Substitutions in a minibinder for a Microbacterium cupredoxin domain

The target is a cupredoxin domain-containing protein from Microbacterium.

Target sequence: MKRLVAGTALALSAAVLAGCSSDTGVTPTGETTTVTVQVDGMHYTPAEIEVPVGDELVVEFENTGLDLHDISFGNGEASERLNPGDTETIEVGVVGEDMEFWCSVSNHREMGMEGMIVVTD

Starting minibinder: NNQPISEDRKREIRMWMAGVAKDIEKGRREGLSPRRRRQLKQTIEYLIRLLSKYGHVKEFREFIPYLKEALRELN

The predicted pose of the binder on its target:
Amino acid sequence: MKRLVAGTALALSAAVLAGCSSDTGVTPTGETTTVTVQVDGMHYTPAEIEVPVGDELVVEFENTGLDLHDISFGNGEASERLNPGDTETIEVGVVGEDMEFWCSVSNHREMGMEGMIVVTD
Amino acid sequence: NNQPISEDRKREIRMWMAGVAKDIEKGRREGLSPRRRRQLKQTIEYLIRLLSKYGHVKEFREFIPYLKEALRELN
Repeated sequence: MKRLVAGTALALSAAVLAGCSSDTGVTPTGETTTVTVQVDGMHYTPAEIEVPVGDELVVEFENTGLDLHDISFGNGEASERLNPGDTETIEVGVVGEDMEFWCSVSNHREMGMEGMIVVTD
Repeated sequence: NNQPISEDRKREIRMWMAGVAKDIEKGRREGLSPRRRRQLKQTIEYLIRLLSKYGHVKEFREFIPYLKEALRELN
């Protein structure tokens, strides 16, 4: 019996996953992208982070601003609330698609404190 | 303290004050989870310290009693 029958079943499953959800797997590259994010007023610097698709992302968050801030990611990872001058390293995880990040302190996101992780090939 | 402050920085703090007031009033209406209570308490404590640096700015000084009352309710 040829393996084409098993391949057909897998192809059907793959098509369903490809059509329905962005939560399906990217193959991890085994590489790590590390980025430093700082604060300028009510903004992150940089506000756009390019990450090769499938890399592990590590963010070194430095609160170089004047106020209480954090950094939260669309996958549920987040820093603690940091005072000015404090730092934290966040292991964000493997990034398979574009992901928002923002400050969860009060209305800081509405004031402009947000950014985007953009995957690259 | 009477630290110098730019007009842009005053505007920024004023916007933050408005957001904290909204959060306080929402919490009074709807209640707060333990996590959101702790987060709001931390924010209010920070904002009191921040506004206190600029005691010469009337609107900042006058907002502090409102924050202190809200903080007492959260304790």

All structures here are computer models, and the effects on binding are predicted from them rather than measured.

The first step combines W16E and Q42D. In the binder's first helix, Trp16 packs against the target's Asp67 and His108 and hydrogen-bonds to Ser106 and His108. In its second helix, Gln42 rests on the target's Leu68 and Arg81. Incorporating the pair is predicted to leave affinity about the same, so the starting design remains the baseline. Glu16 keeps hydrogen bonds to both partners but puts a negative charge near Asp67, while Asp42 only grazes Leu68. New contacts, including a hydrogen bond from binder Lys22 to target Asn107, may offset the costs.

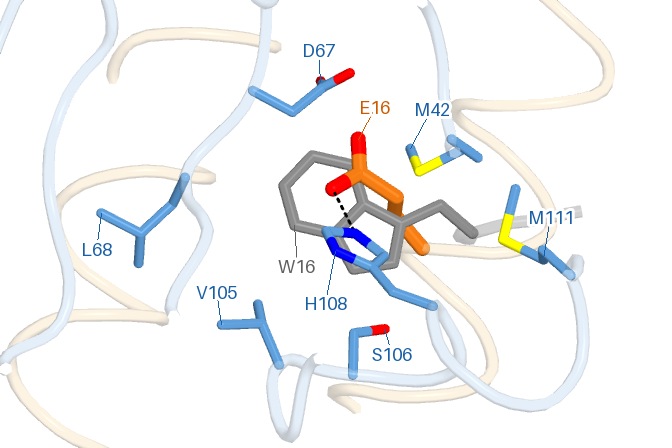
W16E near Asp67, Ser106 and His108, with the old side chain gray, the new one orange and target residues blue. Here and below, any dashes link polar atoms that lie close in one sampled model; the text goes by what most predictions agree on, which may be fewer bonds.

Next come D23A and Y46F. Asp23, in the first helix, brushes the target's Ser106. Tyr46, in the second, lies against target Asp67, Leu68 and Pro84 and hydrogen-bonds to the backbone of Leu66. Predicted affinity is badly compromised. No reliable bound arrangement emerges, and since both substitutions remove polar groups, this step cannot tell us which matters.

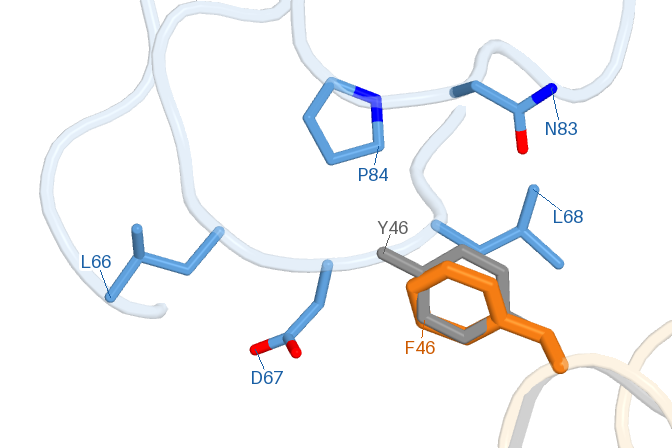
Y46F laid onto the earlier pose, beside target Leu66, Asp67, Leu68 and Pro84.

The third step pairs W16F with A21V. Trp16 has its packing and hydrogen bonds around target Asp67, Ser106 and His108, while Ala21, on the same helix, makes no lasting contact. Once these are made, the binder is expected to grip more tightly, and this becomes the baseline. Phe16 packs against the target's Asp67, Val105, Ser106 and His108, and binder Arg38 gains a salt bridge to target Glu80. The smaller ring may fit these loops better. Val21 stays off the target but could affect the helix, so neither substitution gets sole credit.

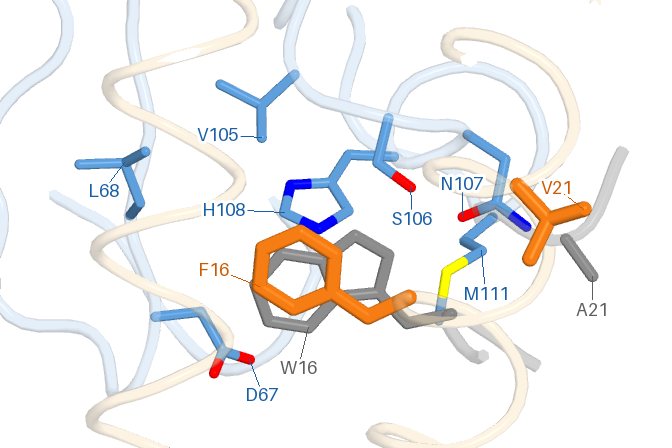
W16F and A21V, with target Asp67, Val105, Ser106 and His108.

G19L and V20F change neighbors in the first helix. Gly19 skims the target's Ser106 and Asn107, and Val20 makes a backbone hydrogen bond to Ser106. Against the baseline, predicted binding is far worse. The model cannot place this variant with confidence, perhaps because the helix runs too close to the target loop to accept the added bulk.

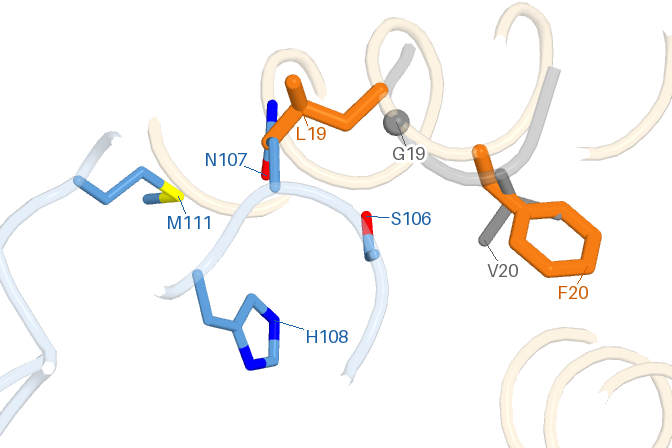
G19L and V20F laid onto the earlier pose, by target Ser106 and Asn107.

Now take M15Q with G19F. Met15 packs on the target's Met111 and makes a backbone hydrogen bond to Asn107, while Gly19 lies lightly against Ser106 and Asn107. Incorporating both is predicted to reduce affinity sharply. Gln15 hydrogen-bonds to Asn107 but leaves Met111, and Phe19 presses on Ser106. Binder Phe16 also loses its packing on target Asp67, and binder Arg9 its packing on Leu66. A ring in place of glycine may wedge the helix away, though Gln15 could contribute.

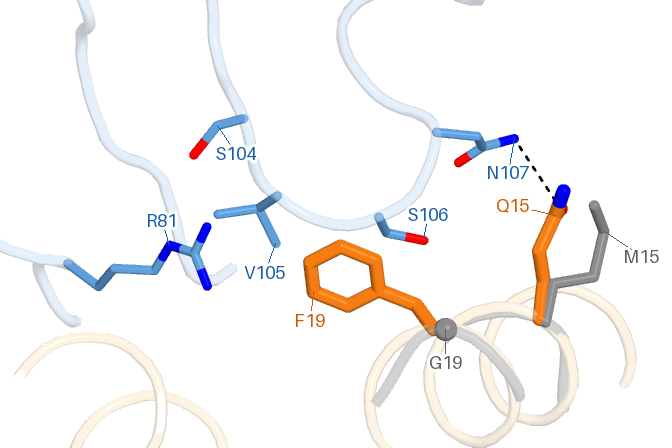
M15Q and G19F, with the old binder laid onto the new pose, near target Val105, Ser106 and Asn107.

The next step is E12L plus G19E. Glu12, in the first helix, sits near the like charge of target Asp67, and Gly19 just reaches Ser106 and Asn107. Computed affinity is heavily compromised. The binder docks differently, with Leu12 on the target's Gly41 and Met42, and Glu19 forming a salt bridge to Arg81 and a hydrogen bond to Ser106. These contacts sound attractive, but they belong to another pose, which suggests the original fit is disrupted.

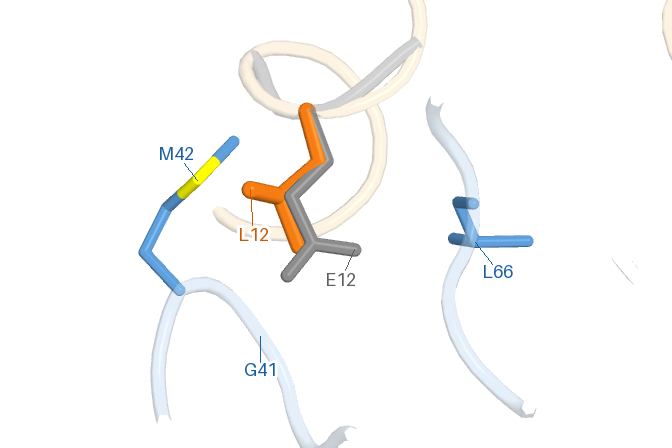
E12L, with the old binder laid onto the new pose, beside target Gly41, Met42 and Leu66.

F16A replaces the ring that lies against target Asp67, Val105, Ser106 and His108. With this substitution, the modelled grip is much looser than the baseline's. Ala16 only grazes the target's Ser106, Asn107 and Met111. A methyl group presumably cannot fill the space between the loops, which points to Phe16 as an anchor.

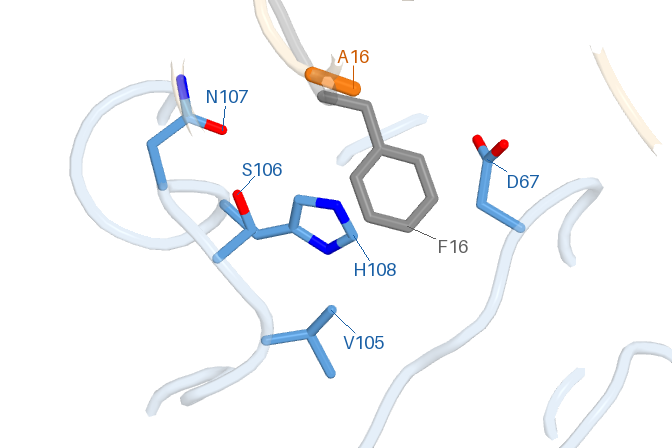
F16A among target Asp67, Val105, Ser106 and His108.

V20A shortens the residue whose backbone hydrogen-bonds to target Ser106. The prediction comes out worse than the baseline. Ala20 keeps that bond, but in the second helix Gln42 loses its hydrogen bond to the backbone of target Arg81, and Thr43 comes off target Leu68. Valine may help position the helices, though the local contacts don't show how.

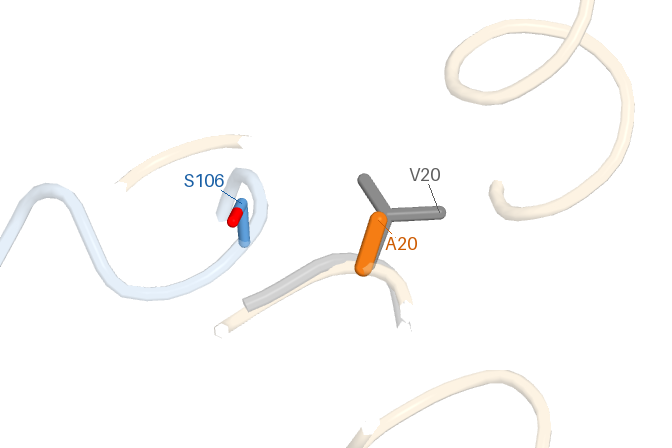
V20A next to target Ser106.

V20W puts a large indole at that same position, where valine sits by target Ser106. Incorporating it is expected to cut affinity severely. No dependable complex is modelled. Together with the alanine result, this suggests a site suited to a medium-sized side chain.

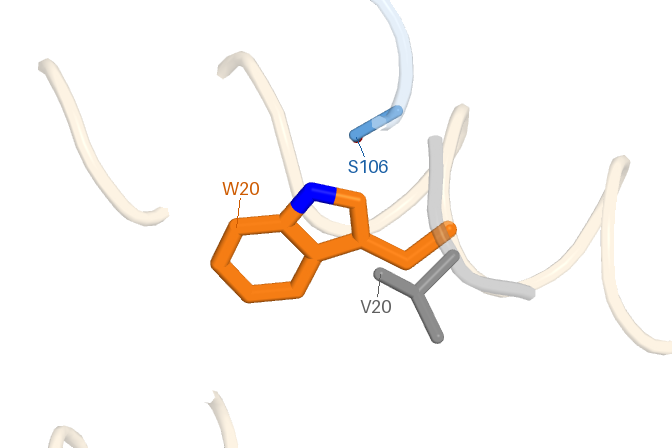
V20W laid onto the earlier pose, next to target Ser106.

E12A removes the binder carboxylate that lies near target Asp67. Predicted affinity is greatly compromised. Ala12 has no persistent contact with the target. Relieving a like-charge pairing might seem helpful, and the contacts don't explain the loss. Glu12 could be supporting the binder's own helix, but that is a guess.

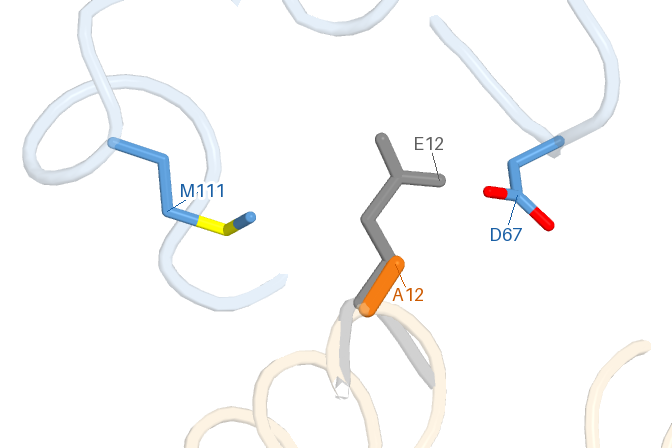
E12A with target Asp67 and Met111.

M15Y swaps the methionine that touches target Met111 and Asn107 for an aromatic residue. Once it is made, the binder is predicted to hold about as tightly as the baseline, which stays unchanged. Tyr15 preserves both the packing on Met111 and the backbone hydrogen bond to Asn107, so there appears to be room for a ring but little to gain from it.

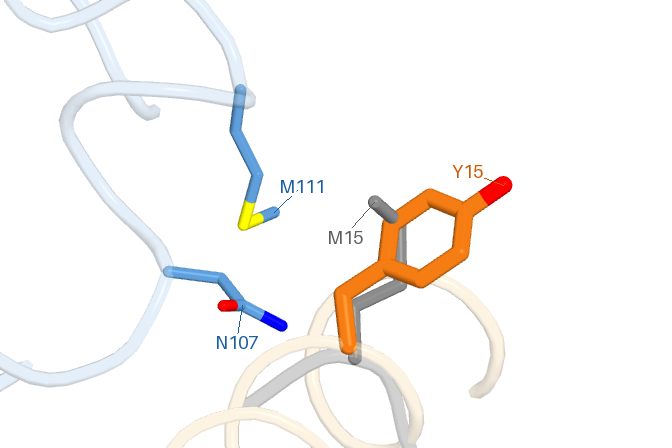
M15Y beside target Asn107 and Met111.

G19W and V20T go in together, replacing the glycine that skirts target Ser106 and Asn107 and the valine bonded through its backbone to Ser106. Modelled binding is far worse than the baseline's. Trp19 packs on the target's Ser106, Asn107 and Glu110, but Thr20 has no lasting contact, and binder Met15 loses its backbone bond to Asn107 and its packing on Met111. Bulk at 19 may again displace the helix, although the polar threonine cannot be ruled out.

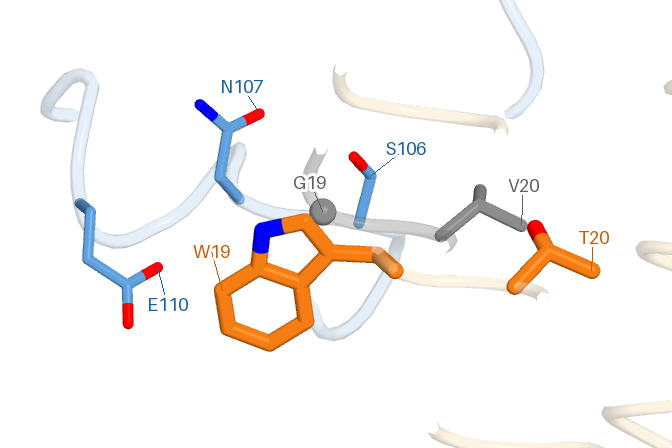
G19W and V20T near target Ser106, Asn107 and Glu110.

D23L changes the aspartate that only brushes target Ser106. Incorporating leucine is predicted to reduce affinity drastically. The model finds no convincing placement. So light a contact hardly explains this, but both variants lacking Asp23 behave this way, suggesting that its polarity or charge matters.

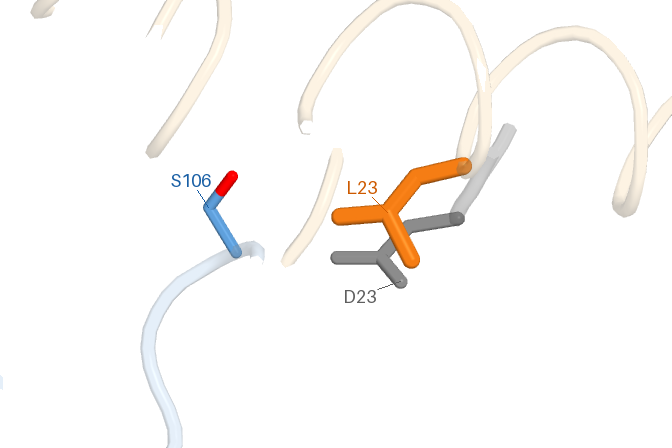
D23L laid onto the earlier pose, beside target Ser106.

F16H comes with Q42M. Phe16 packs among target Asp67, Val105, Ser106 and His108, and binder Gln42 hydrogen-bonds to the backbone of target Arg81. Expected affinity is seriously compromised. His16 hydrogen-bonds to Asp67 and His108 but no longer packs on Val105, while the new methionine rests on Arg81 without the hydrogen bond. Either change could be responsible, and the added polar contacts evidently don't compensate.

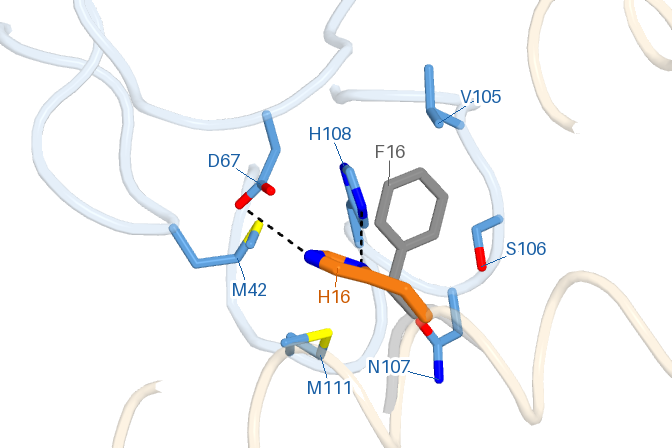
F16H among target Asp67, Val105, His108 and Met111.

M15D puts a short acid where methionine meets target Asn107 and Met111. Once it is in place, the predicted grip is looser. Asp15 retains both contacts, but elsewhere the salt bridge from binder Arg38 to target Glu80 disappears, among other shifts. A carboxylate is probably a poorer neighbor for the nonpolar Met111 than methionine or tyrosine is.

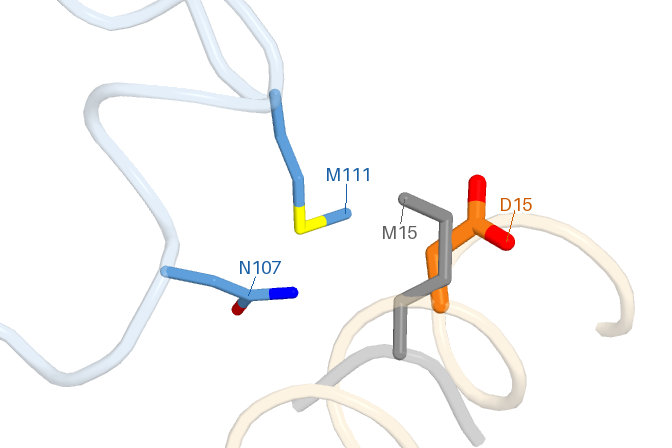
M15D beside target Asn107 and Met111.

Y46F, now alone, removes the hydroxyl from the tyrosine that hydrogen-bonds to the backbone of target Leu66 and packs on Asp67, Leu68 and Pro84. Predicted binding is better, making this the new baseline. Phe46 keeps the packing, binder Asp23 now packs on and hydrogen-bonds to target Ser106, and binder Glu12 settles against target Met42. Some polar contacts go, including the salt bridge from binder Arg38 to target Glu80. The ring seems to matter more than the hydroxyl on this largely nonpolar patch. That also casts suspicion on D23A in the second step, although the baseline then was different.

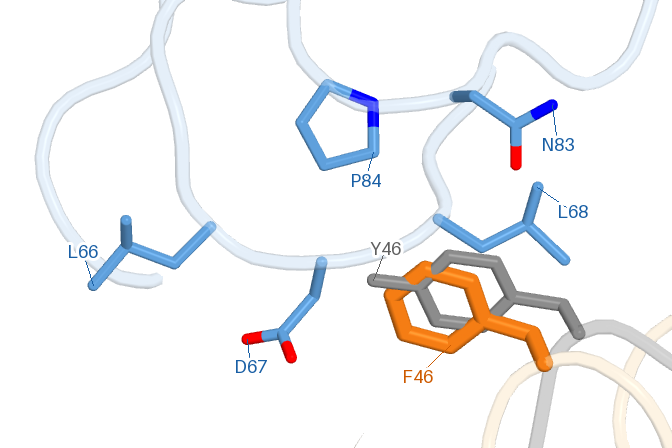
Y46F beside target Leu66, Asp67, Leu68 and Pro84.

R9G and F16M both alter the first helix. Arg9 packs on the target's Leu66 and forms a salt bridge with Asp67, while Phe16 contacts Asp67, Val105, Ser106 and His108. Incorporating the two is predicted to lower affinity steeply. Gly9 only skims Leu66, and Met16 packs on Asp67 alone. Losing the charge pair and losing the ring's broad contact are both plausible causes, and glycine may also loosen the helix.

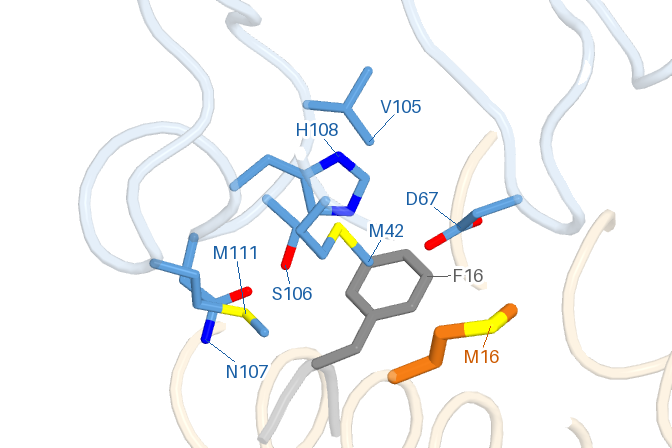
F16M among target Asp67, Val105, Ser106 and His108.

The best design overall carries W16F, A21V and Y46F. Its interface is modelled with confidence, and it is predicted to bind far better than the starting design.

Final sequence: NNQPISEDRKREIRMFMAGVVKDIEKGRREGLSPRRRRQLKQTIEFLIRLLSKYGHVKEFREFIPYLKEALRELN

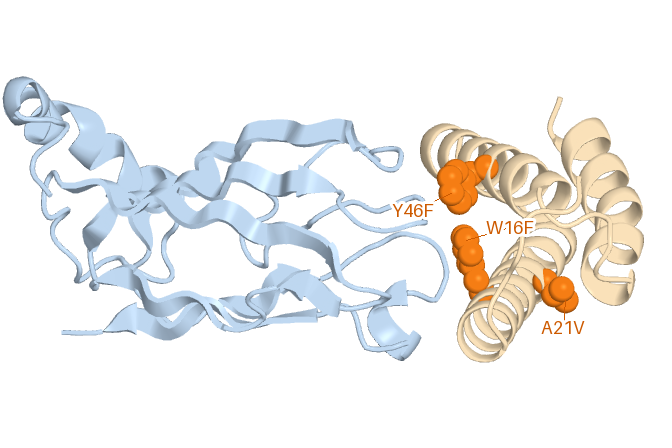
The final complex, with the target pale blue, the binder pale orange and side chains that differ from the start as orange spheres.

For this target, the predictions favor phenylalanine at binder position 16, against the target's Asp67, Val105, Ser106 and His108, and at 46, against Asp67, Leu68 and Pro84. Position 15 suits methionine or tyrosine beside target Met111. The favored design also has Arg9 paired with target Asp67, Gln39 and Thr43 hydrogen-bonding to target Arg81, and Val21 away from the interface, though none of these was tested alone.

Along the target's Ser106 loop, the predictions favor Gly19, Val20 and Asp23, with the caveat that Gly19 was only ever changed alongside another residue. They also favor keeping Glu12 despite the nearby target Asp67. They argue against bulk at 19 or 20, alanine at 12, 16 or 20, aspartate at 15, and a nonpolar residue at 23.